# Antibody Fv variants against a bacterial polymerase nucleotidyl transferase domain-containing protein

Target, a bacterial polymerase nucleotidyl transferase domain-containing protein: MTSQDQTLVELPLSEPQLAAISRACRQHHVARLYLFGSLLRPDYRPGASDIDLLVEFQTLQPTELVDAYFGLEEQLTDSLGTEVDLVMATARRNPIVQADIDATKQLLYAA

Starting Fv, numbered sequentially along each chain: VH: QVQLVQSGAEVKKPGASVKVSCKAFGYNVLYFYVHWVRQAPGQGLEWVGWINFHNGRTNYAQKFQGRVTMTRDTSISTAYMELSRLRSDDTAVYYCARQSIFDPYDIIWGQGTMVTVSS VL: DIQMTQSPSSVSASVGDRVTIACRASESIRYKLNWYQQRPGKAPQLLIYAIINLESGVPSRFSGSGSGTDFTLTINSLQPEDFATYYCQQSGRRPWTFGGGTKLEIK

Modelled complex:
């Protein structure tokens, strides 16, 4: 175990923020939501860094998926008070992006 | 797949406003962000802002706050950018660019709209 | 705002040459660095996304590298169609910002 792994485990989100995330995920048919990237590092700066979220939706029709994606993004942005970068689990990624996700991701919600 | 067609060139006087349109053609025309990017003659690219085409939410670069308004009409698959209180240094080609929600690197650009501001 | 500094501003080269273009971000943008190609009179087109990934249809003579704040676009064995202006762009924070561009001209 490295000391960096212990630092990356901390969630810099308040209880009200976590509750708002859970509510938004239930409302928008989320199967799993992960936090990843700079929010989980000591160099995170509120307002200066986007919050990176990886989302897996429940099985939805295409139009429902679009509504869920935009509804979730808007509600999380409003609830967290900062910009969110909502990445779908099915979006194309390269090894650099995937390595960042694998190194930092933390589960925030599971249905 | 998706094609963006912008409105034609405009010539304006300082102090006037211009409204550029960007019409989307093709499948899945409602599921994207529309970015506006401008390029002054002989210069680089400058991001103006974006609009969420689905819900109409906008985000503008600070430089343009108070002078730019981005709107859309989902019934005709068209986004608009209006820039007011024009100055000579607003002379540029204005591009719209559509970014898919399903693949954020799937970006399609319009042909550009030349806006000339001269007295 | 994140400033993107590109160098050189122009380069003169011959068909078959290797060219490198540098891009520096004023603060870390991790992997959220893209490269665009703009031919004269045309809209910009995405060339490389997330530092290293070639957009569909982009020839393998193009490559990207770098991390954090320092990035490079490399063109091996220049072809006539490669003479264009190249821009780096960060998408990590709003506003999205572009480098000043590098005009690649035939020698």
């Amino acid at each position: 175990m490295t000391s960096q792994d212990q630092t990356l485990v901390e969630l810099p989100l308040s209880e009200p923020q976590l509750a708002a995330i859970s509510r938004a995920c239930r409302q928008h048919h989320v199967a799993r939501l992960y936090l990843f990237g700079s929010l989980l590092r000591p160099d995170y700066r509120p307002g200066a860094s986007d919050i990176d979220l990886l989302v897996e939706f429940q099985t939805l029709q295409p139009t429902e998926l679009v509504d869920a994606y935009f509804g979730l993004e808007e509600q999380l942005t409003d609830s967290l008070g900062t910009e969110v970068d909502l990445v779908m689990a099915t979006a194309r990624r390269n090894p650099i992006v995937q390595a960042d996700i694998d190194a930092t991701k933390q589960l925030l919600y599971a249905a | 797949q998706v094609q963006l067609v912008q409105s034609g060139a405009e010539v304006k006087k300082p102090g006037a406003s211009v409204k550029v349109s960007c019409k989307a053609f093709g499948y899945n025309v409602l599921y994207f962000y529309v970015h506006w990017v401008r390029q002054a003659p002989g210069q680089g690219l400058e991001w103006v802002g974006w609009i969420n085409f689905h819900n109409g939410r906008t985000n503008y670069a600070q430089k343009f706050q108070g002078r730019v308004t981005m709107t859309r009409d989902t019934s005709i698959s068209t986004a608009y950018m209006e820039l007011s209180r024009l100055r000579s240094d607003d002379t540029a080609v204005y591009y719209c660019a559509r970014q898919s929600i399903f693949d954020p690197y799937d970006i399609i650009w319009g042909q550009g709209t030349m806006v000339t501001v001269s007295s | 705002d994140i400033q993107m500094t590109q160098s050189p501003s122009s380069v003169s080269a011959s068909v078959g040459d290797r060219v490198t273009i540098a891009c520096r971000a004023s603060e870390s943008i991790r992997y959220k660095l893209n490269w665009y190609q703009q031919r004269p009179g045309k809209a910009p087109q995405l060339l490389i996304y997330a530092i290293i990934n070639l957009e569909s249809g982009v020839p393998s003579r193009f490559s990207g590298s770098g991390s954090g704040t320092d990035f490079t676009l490399t063109i091996n064995s220049l072809q006539p169609e490669d003479f264009a202006t190249y821009y780096c762009q960060q998408s990590g924070r709003r506003p999205w910002t572009f480098g000043g561009g590098t005009k690649l001209e035939i020698k």

All structures and binding outcomes described here were computed predictions, not measurements.

## VH N52E and VL G92S

VH N52E with VL G92S yielded a binder predicted to grip the target far less firmly than the starting design, which remained the incumbent. VH Asn52 had rested against target Phe70, and VL Gly92 had grazed target Asp50. The variant could not be placed reliably, so repulsion between VH Glu52 and nearby target Glu73 was only a possible cause.

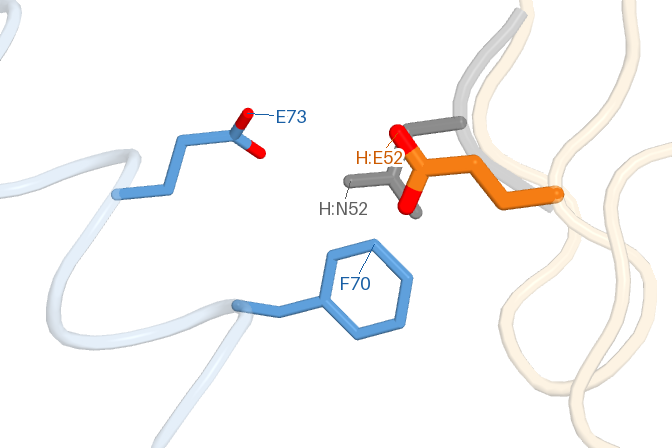
VH N52E near target Phe70 and Glu73, with the old side chain gray, the new one orange and target residues blue. Dashes in these pictures mark polar contacts in a single prediction; the text counts only contacts that most of the models share.

## VL Y31P and VL G92I

Under VL Y31P and G92I, the predicted interaction was strongly disfavoured, and both were discarded. VL Tyr31 had covered target Ile96, Val97 and Asp100. No dependable pose emerged; proline may have removed that packing or distorted CDR-L1, but its effect was inseparable from that of VL Ile92.

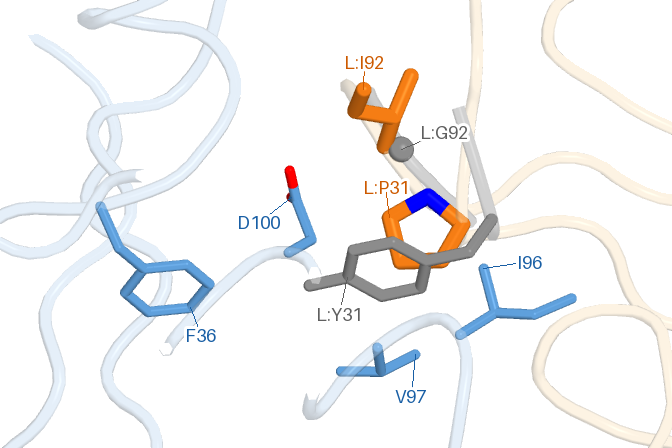
VL Y31P and G92I with target Phe36, Ile96, Val97 and Asp100.

## VH F102W and VL A50L

VH F102W and VL A50L were evaluated together, and the computed call was neutral. The tryptophan met target Leu65, Val66 and Met88, as phenylalanine had. VL Leu50 kept the backbone hydrogen bond to target Asn94 and added packing against Asn94 and Val97, without net benefit. The incumbent stayed.

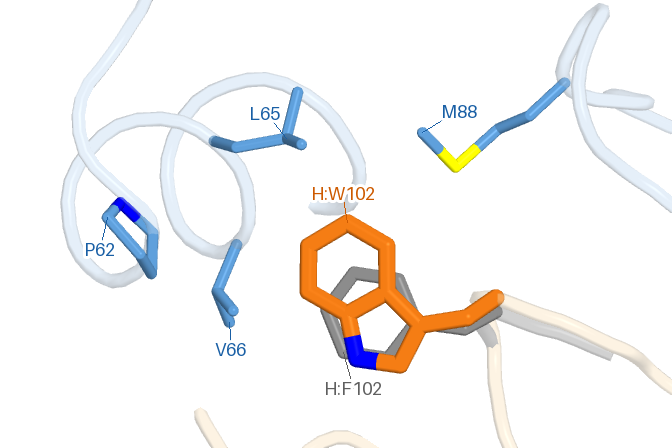
VH F102W with target Pro62, Leu65, Val66 and Met88.

## VL N53S and VL G92E

Checked in silico, VL N53S with G92E looked like an upgrade and became the incumbent. VL Ser53 hydrogen-bonded to target Asn94, where asparagine had only packed. VL Glu92 merely brushed target Ser38 and Ala48, but neighbouring VL Arg93 gained a hydrogen bond to target Ser49. Some polar contacts elsewhere disappeared, and neither substitution could be credited alone.

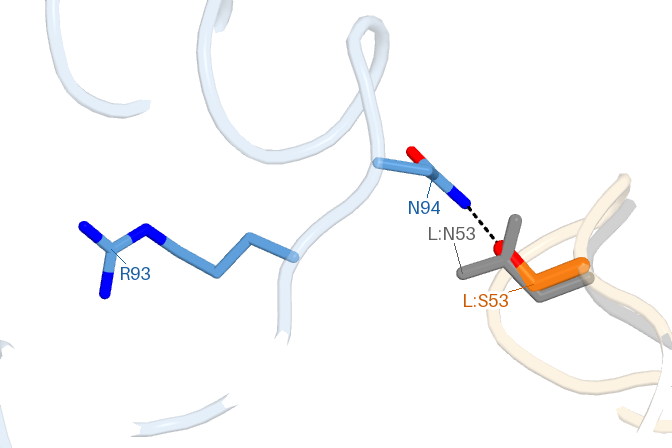
VL N53S with target Arg93 and Asn94.

## VH I101L and VL Y49W

With VH I101L and VL Y49W introduced, predicted affinity held steady, and neither was kept. VH Leu101 retained target Tyr69 and Phe70 and also reached Val66. VL Trp49 gave up a hydrogen bond to target Arg92 while packing along Arg92, Arg93 and Asn94, perhaps an even exchange.

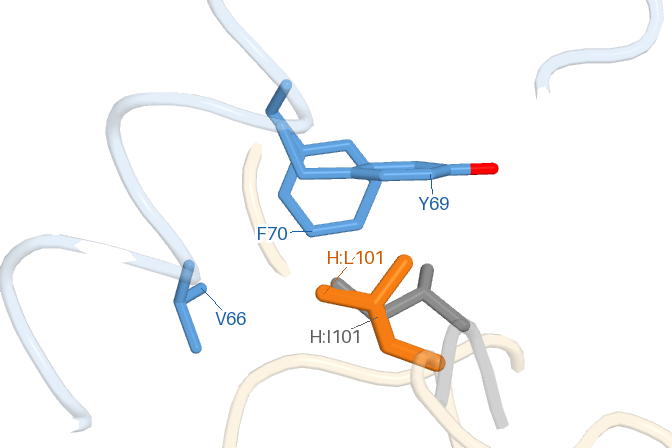
VH I101L with target Val66, Tyr69 and Phe70.

## VH Y31R and VH D103P

VH Y31R with D103P yielded a binder expected to hold the target more firmly, and both were carried forward. Packing at VH position 31 moved from target Val66 to Phe70. VH Pro103 lost the aspartate's salt bridge to target Arg92 and made no lasting contact, while VH Trp50 and Asn59 engaged target Glu83. Proline may have acted indirectly by constraining CDR-H3, although it was not tested alone.

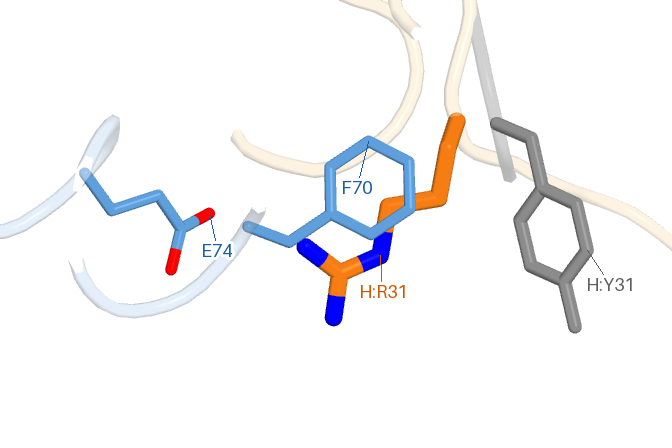
VH Y31R with target Phe70 and Glu74, the old binder superimposed on the new pose.

## VH R31E and VL R30K

Under VH R31E and VL R30K, the modelled interaction was disfavoured, and the incumbent stood. VH Glu31 still met target Phe70 and added Val66, but brought negative charge toward an acidic helix. VL Arg30 had bridged target Asp52 and Asp100, whereas lysine bridged only Asp52 and lay near the like-charged target Arg41. Either change could have been responsible.

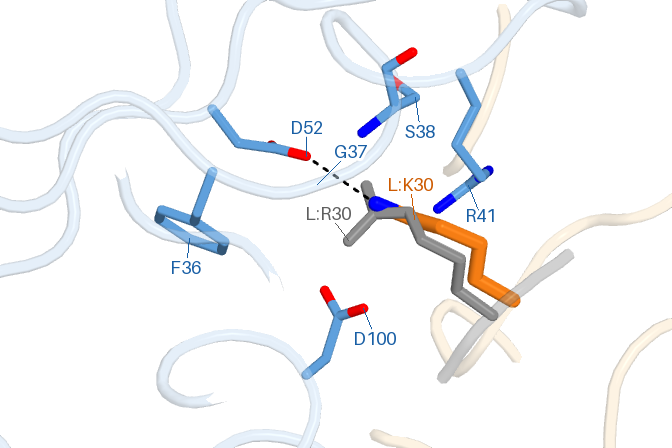
VL R30K with target Gly37, Ser38, Arg41, Asp52 and Asp100.

## VL Y31K

VL Y31K was evaluated alone, and the computed call was strongly unfavourable. Tyrosine had lain against target Val97 and Asp100; lysine kept Val97 and formed salt bridges to Asp52 and Asp100. These apparently could not replace the ring's packing, perhaps because VL Arg30 already served both aspartates. Tyrosine was retained.

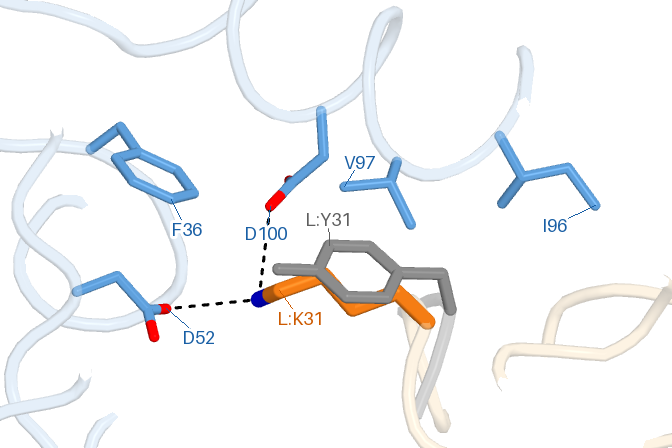
VL Y31K with target Phe36, Asp52, Ile96, Val97 and Asp100.

## VH F102W

Checked in silico by itself, VH F102W looked like an upgrade and entered the incumbent. Tryptophan preserved phenylalanine's contacts with target Val66, Tyr69, Phe70 and Met88 and added Leu65, suggesting that the larger ring filled this hydrophobic patch better. VH Arg31 also gained a salt bridge to target Glu74. The earlier neutral result may have reflected the accompanying VL A50L or the different background.

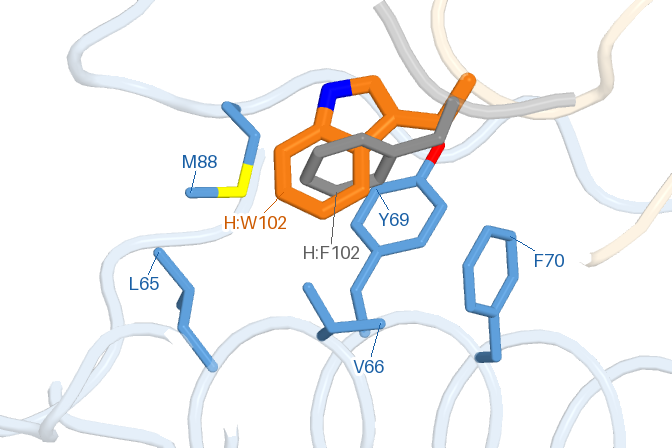
VH F102W with target Leu65, Val66, Tyr69, Phe70 and Met88.

## VH H54Y and VH W102F

With VH H54Y and W102F introduced, predicted affinity fell, and both were dropped. VH His54 had scarcely reached target Glu74, whereas tyrosine hydrogen-bonded to target Asp67 and leaned on Phe70. VH Phe102, however, lost target Tyr69 and Phe70, which plausibly outweighed those gains.

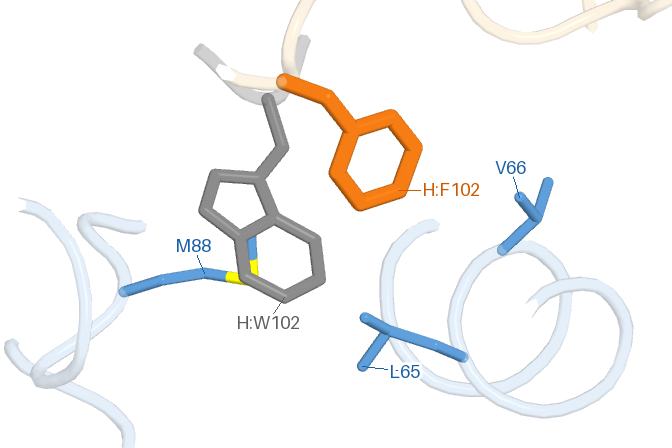
VH W102F with target Leu65, Val66 and Met88, the old binder superimposed on the new pose.

## VH W102Y and VL I51V

VH W102Y with VL I51V yielded a binder with a weaker predicted grip, leaving the incumbent in place. VH Tyr102 held target Tyr69 and Phe70 but released Leu65, Val66 and Met88, possibly being too small or polar for that patch. VL Val51 met target Ile96 as isoleucine had, while VL Lys32 lost its salt bridges to target Asp52 and Asp85.

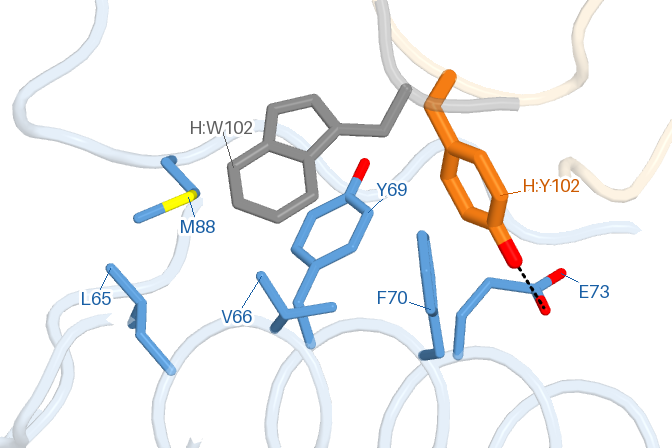
VH W102Y with target Leu65, Val66, Tyr69, Phe70, Glu73 and Met88.

## VL Y31R and VL Y49H

Under VL Y31R and Y49H, the predicted interaction was strongly disfavoured, and neither was adopted. No reliable pose was obtained. Because VL Tyr49 had only skimmed target Asn94, removing the VL Tyr31 ring from target Val97 and Asp100 seemed the likelier cause, consistent with VL Y31K.

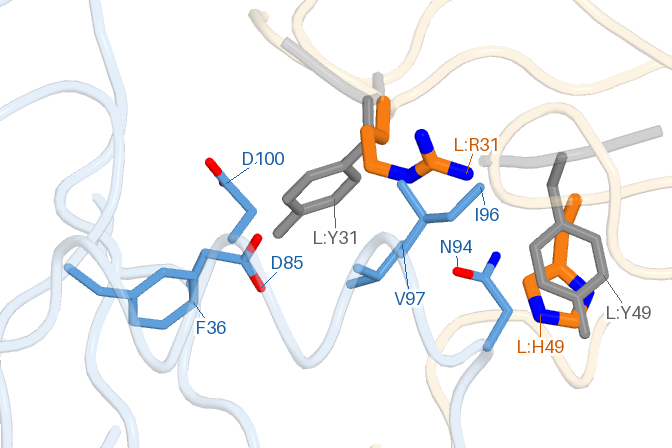
VL Y31R and Y49H with target Asn94, Ile96, Val97 and Asp100.

## VH R31S and VL S28I

VH R31S and VL S28I were evaluated together, and the computed call was unfavourable. VH Ser31 lost arginine's packing against target Phe70 and its salt bridge to Glu74. VL position 28 remained at the fringe of target Arg41 and Asp43, so the shortened VH side chain was the more probable cause. Neither was kept.

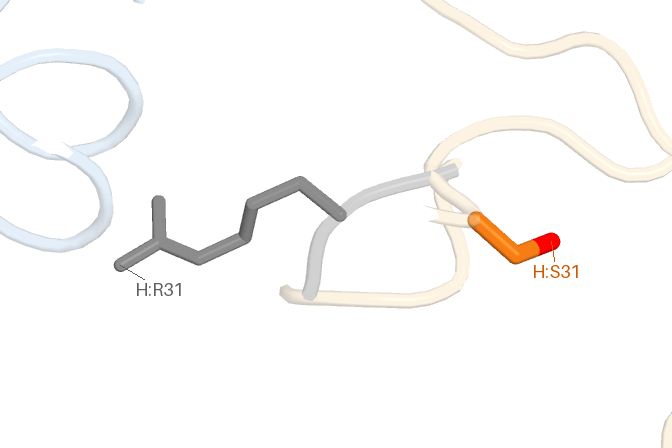
VH R31S, the old binder superimposed on the new pose.

## VH R31Y

Checked in silico, VH R31Y looked level with the incumbent, which kept arginine. Tyrosine maintained the packing against target Phe70 without the Glu74 salt bridge, and VH His54 gained a hydrogen bond to target Glu74. Positive charge thus appeared dispensable here, hinting that VH D103P had contributed to the earlier joint gain.

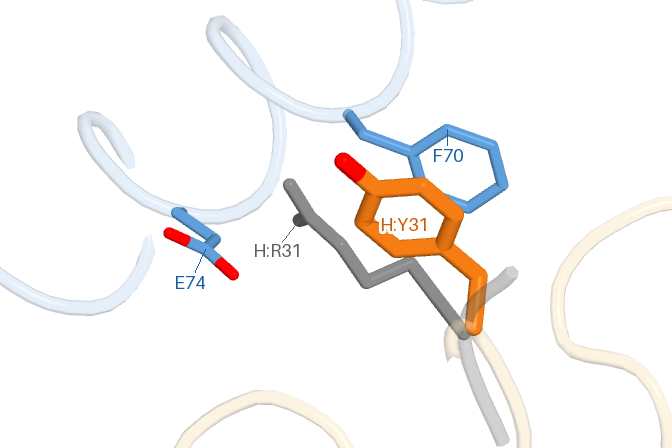
VH R31Y with target Phe70 and Glu74.

## VH R57Y and VL R94G

With VH R57Y and VL R94G introduced, predicted affinity fell sharply, and both were rejected. VH Arg57 had formed a salt bridge with target Glu83. VL Arg94 had bridged target Asp50, hydrogen-bonded to the Gly47 and Ala48 backbone, and lain against Glu83. Glycine made no stable contact, and the Fv adopted a different pose, with VH Tyr57 against target Arg45 and Ala48. One or both arginines probably anchored the original orientation.

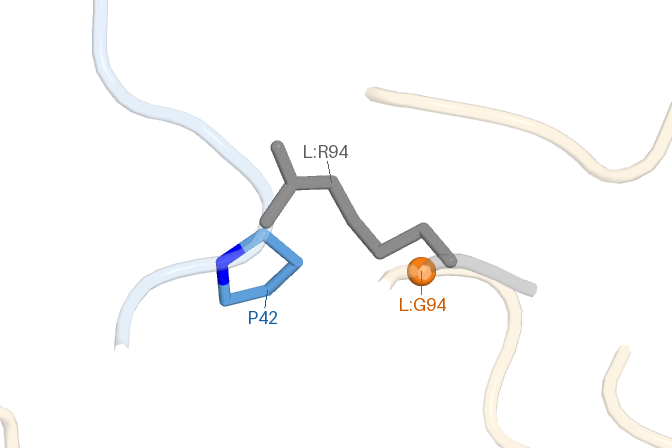
VL R94G with target Pro42, the old binder superimposed on the new pose.

## VH R31G and VL I52T

VH R31G with VL I52T yielded a binder modelled to grip less firmly than the incumbent, and it was set aside. VH Gly31 hardly reached target Phe70 and could not bridge to Glu74. VL Thr52 traded isoleucine's packing across target Asn94, Pro95 and Ile96 for a hydrogen bond to Asn94. Lost nonpolar contact at either site could explain the decline.

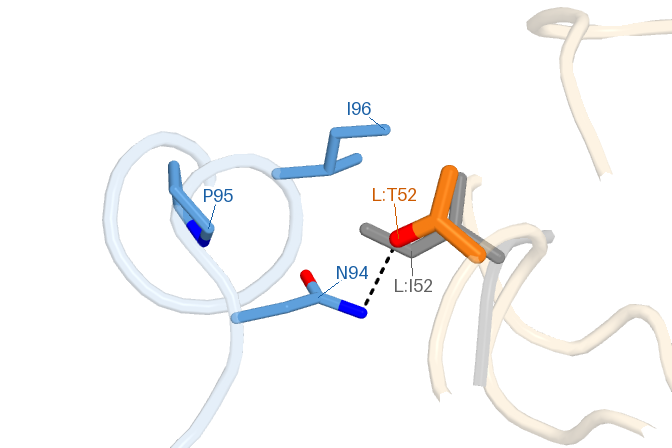
VL I52T with target Asn94, Pro95 and Ile96.

## VH R57P and VL I51M

Under VH R57P and VL I51M, the computed interaction was disfavoured, and the incumbent was unchanged. Proline removed the salt bridge to target Glu83 and made no steady contact of its own. VL Met51 preserved the contact with target Ile96, so the missing arginine or an altered CDR-H2 backbone was the likelier explanation.

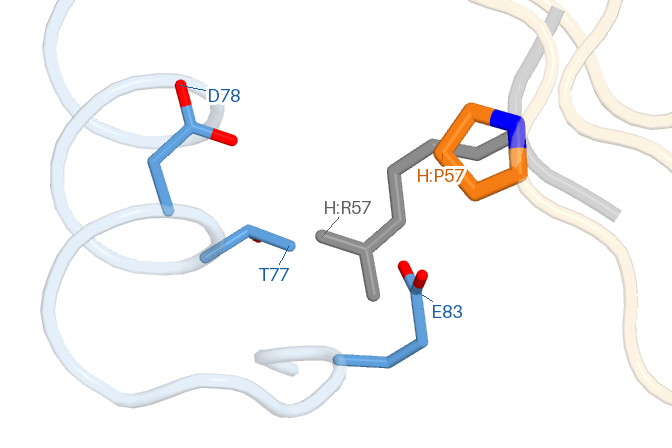
VH R57P with target Thr77, Asp78 and Glu83.

## Final design and target preferences

The best design carried VH Y31R, F102W and D103P with VL N53S and G92E, and was predicted to bind far better than the start.

Final sequence: VH: QVQLVQSGAEVKKPGASVKVSCKAFGYNVLRFYVHWVRQAPGQGLEWVGWINFHNGRTNYAQKFQGRVTMTRDTSISTAYMELSRLRSDDTAVYYCARQSIWPPYDIIWGQGTMVTVSS VL: DIQMTQSPSSVSASVGDRVTIACRASESIRYKLNWYQQRPGKAPQLLIYAIISLESGVPSRFSGSGSGTDFTLTINSLQPEDFATYYCQQSERRPWTFGGGTKLEIK

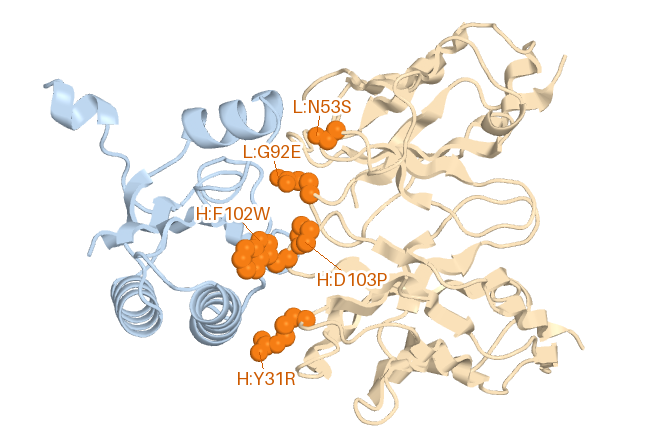
The final complex, with the target pale blue, the binder pale orange and side chains that differ from the start as orange spheres.

The predictions favoured large side chains on the target's hydrophobic patches. Tryptophan at VH 102 spanned target Leu65, Val66, Tyr69, Phe70 and Met88, supported by arginine or tyrosine at VH 31 against Phe70. VL Tyr31 covered target Val97 and Asp100, while VL Ile51 and Ile52 met target Ile96 and VL Ser53 hydrogen-bonded to target Asn94. VH Pro103 and VL Glu92 arrived in favoured pairs, with no clear direct role.

The favoured designs also matched target carboxylates with basic residues: VL Arg30 with Asp52 and Asp100, VL Lys32 with Asp52 and Asp85, VL Arg94 with Asp50, and VH Arg57 with Glu83. The predictions argued most directly against replacing VL Tyr31, even for new salt bridges. Paired substitutions further suggested avoiding small or acidic residues at VH 31, glutamate at VH 52, smaller rings at VH 102, and loss of the arginines at VH 57, VL 30 and VL 94.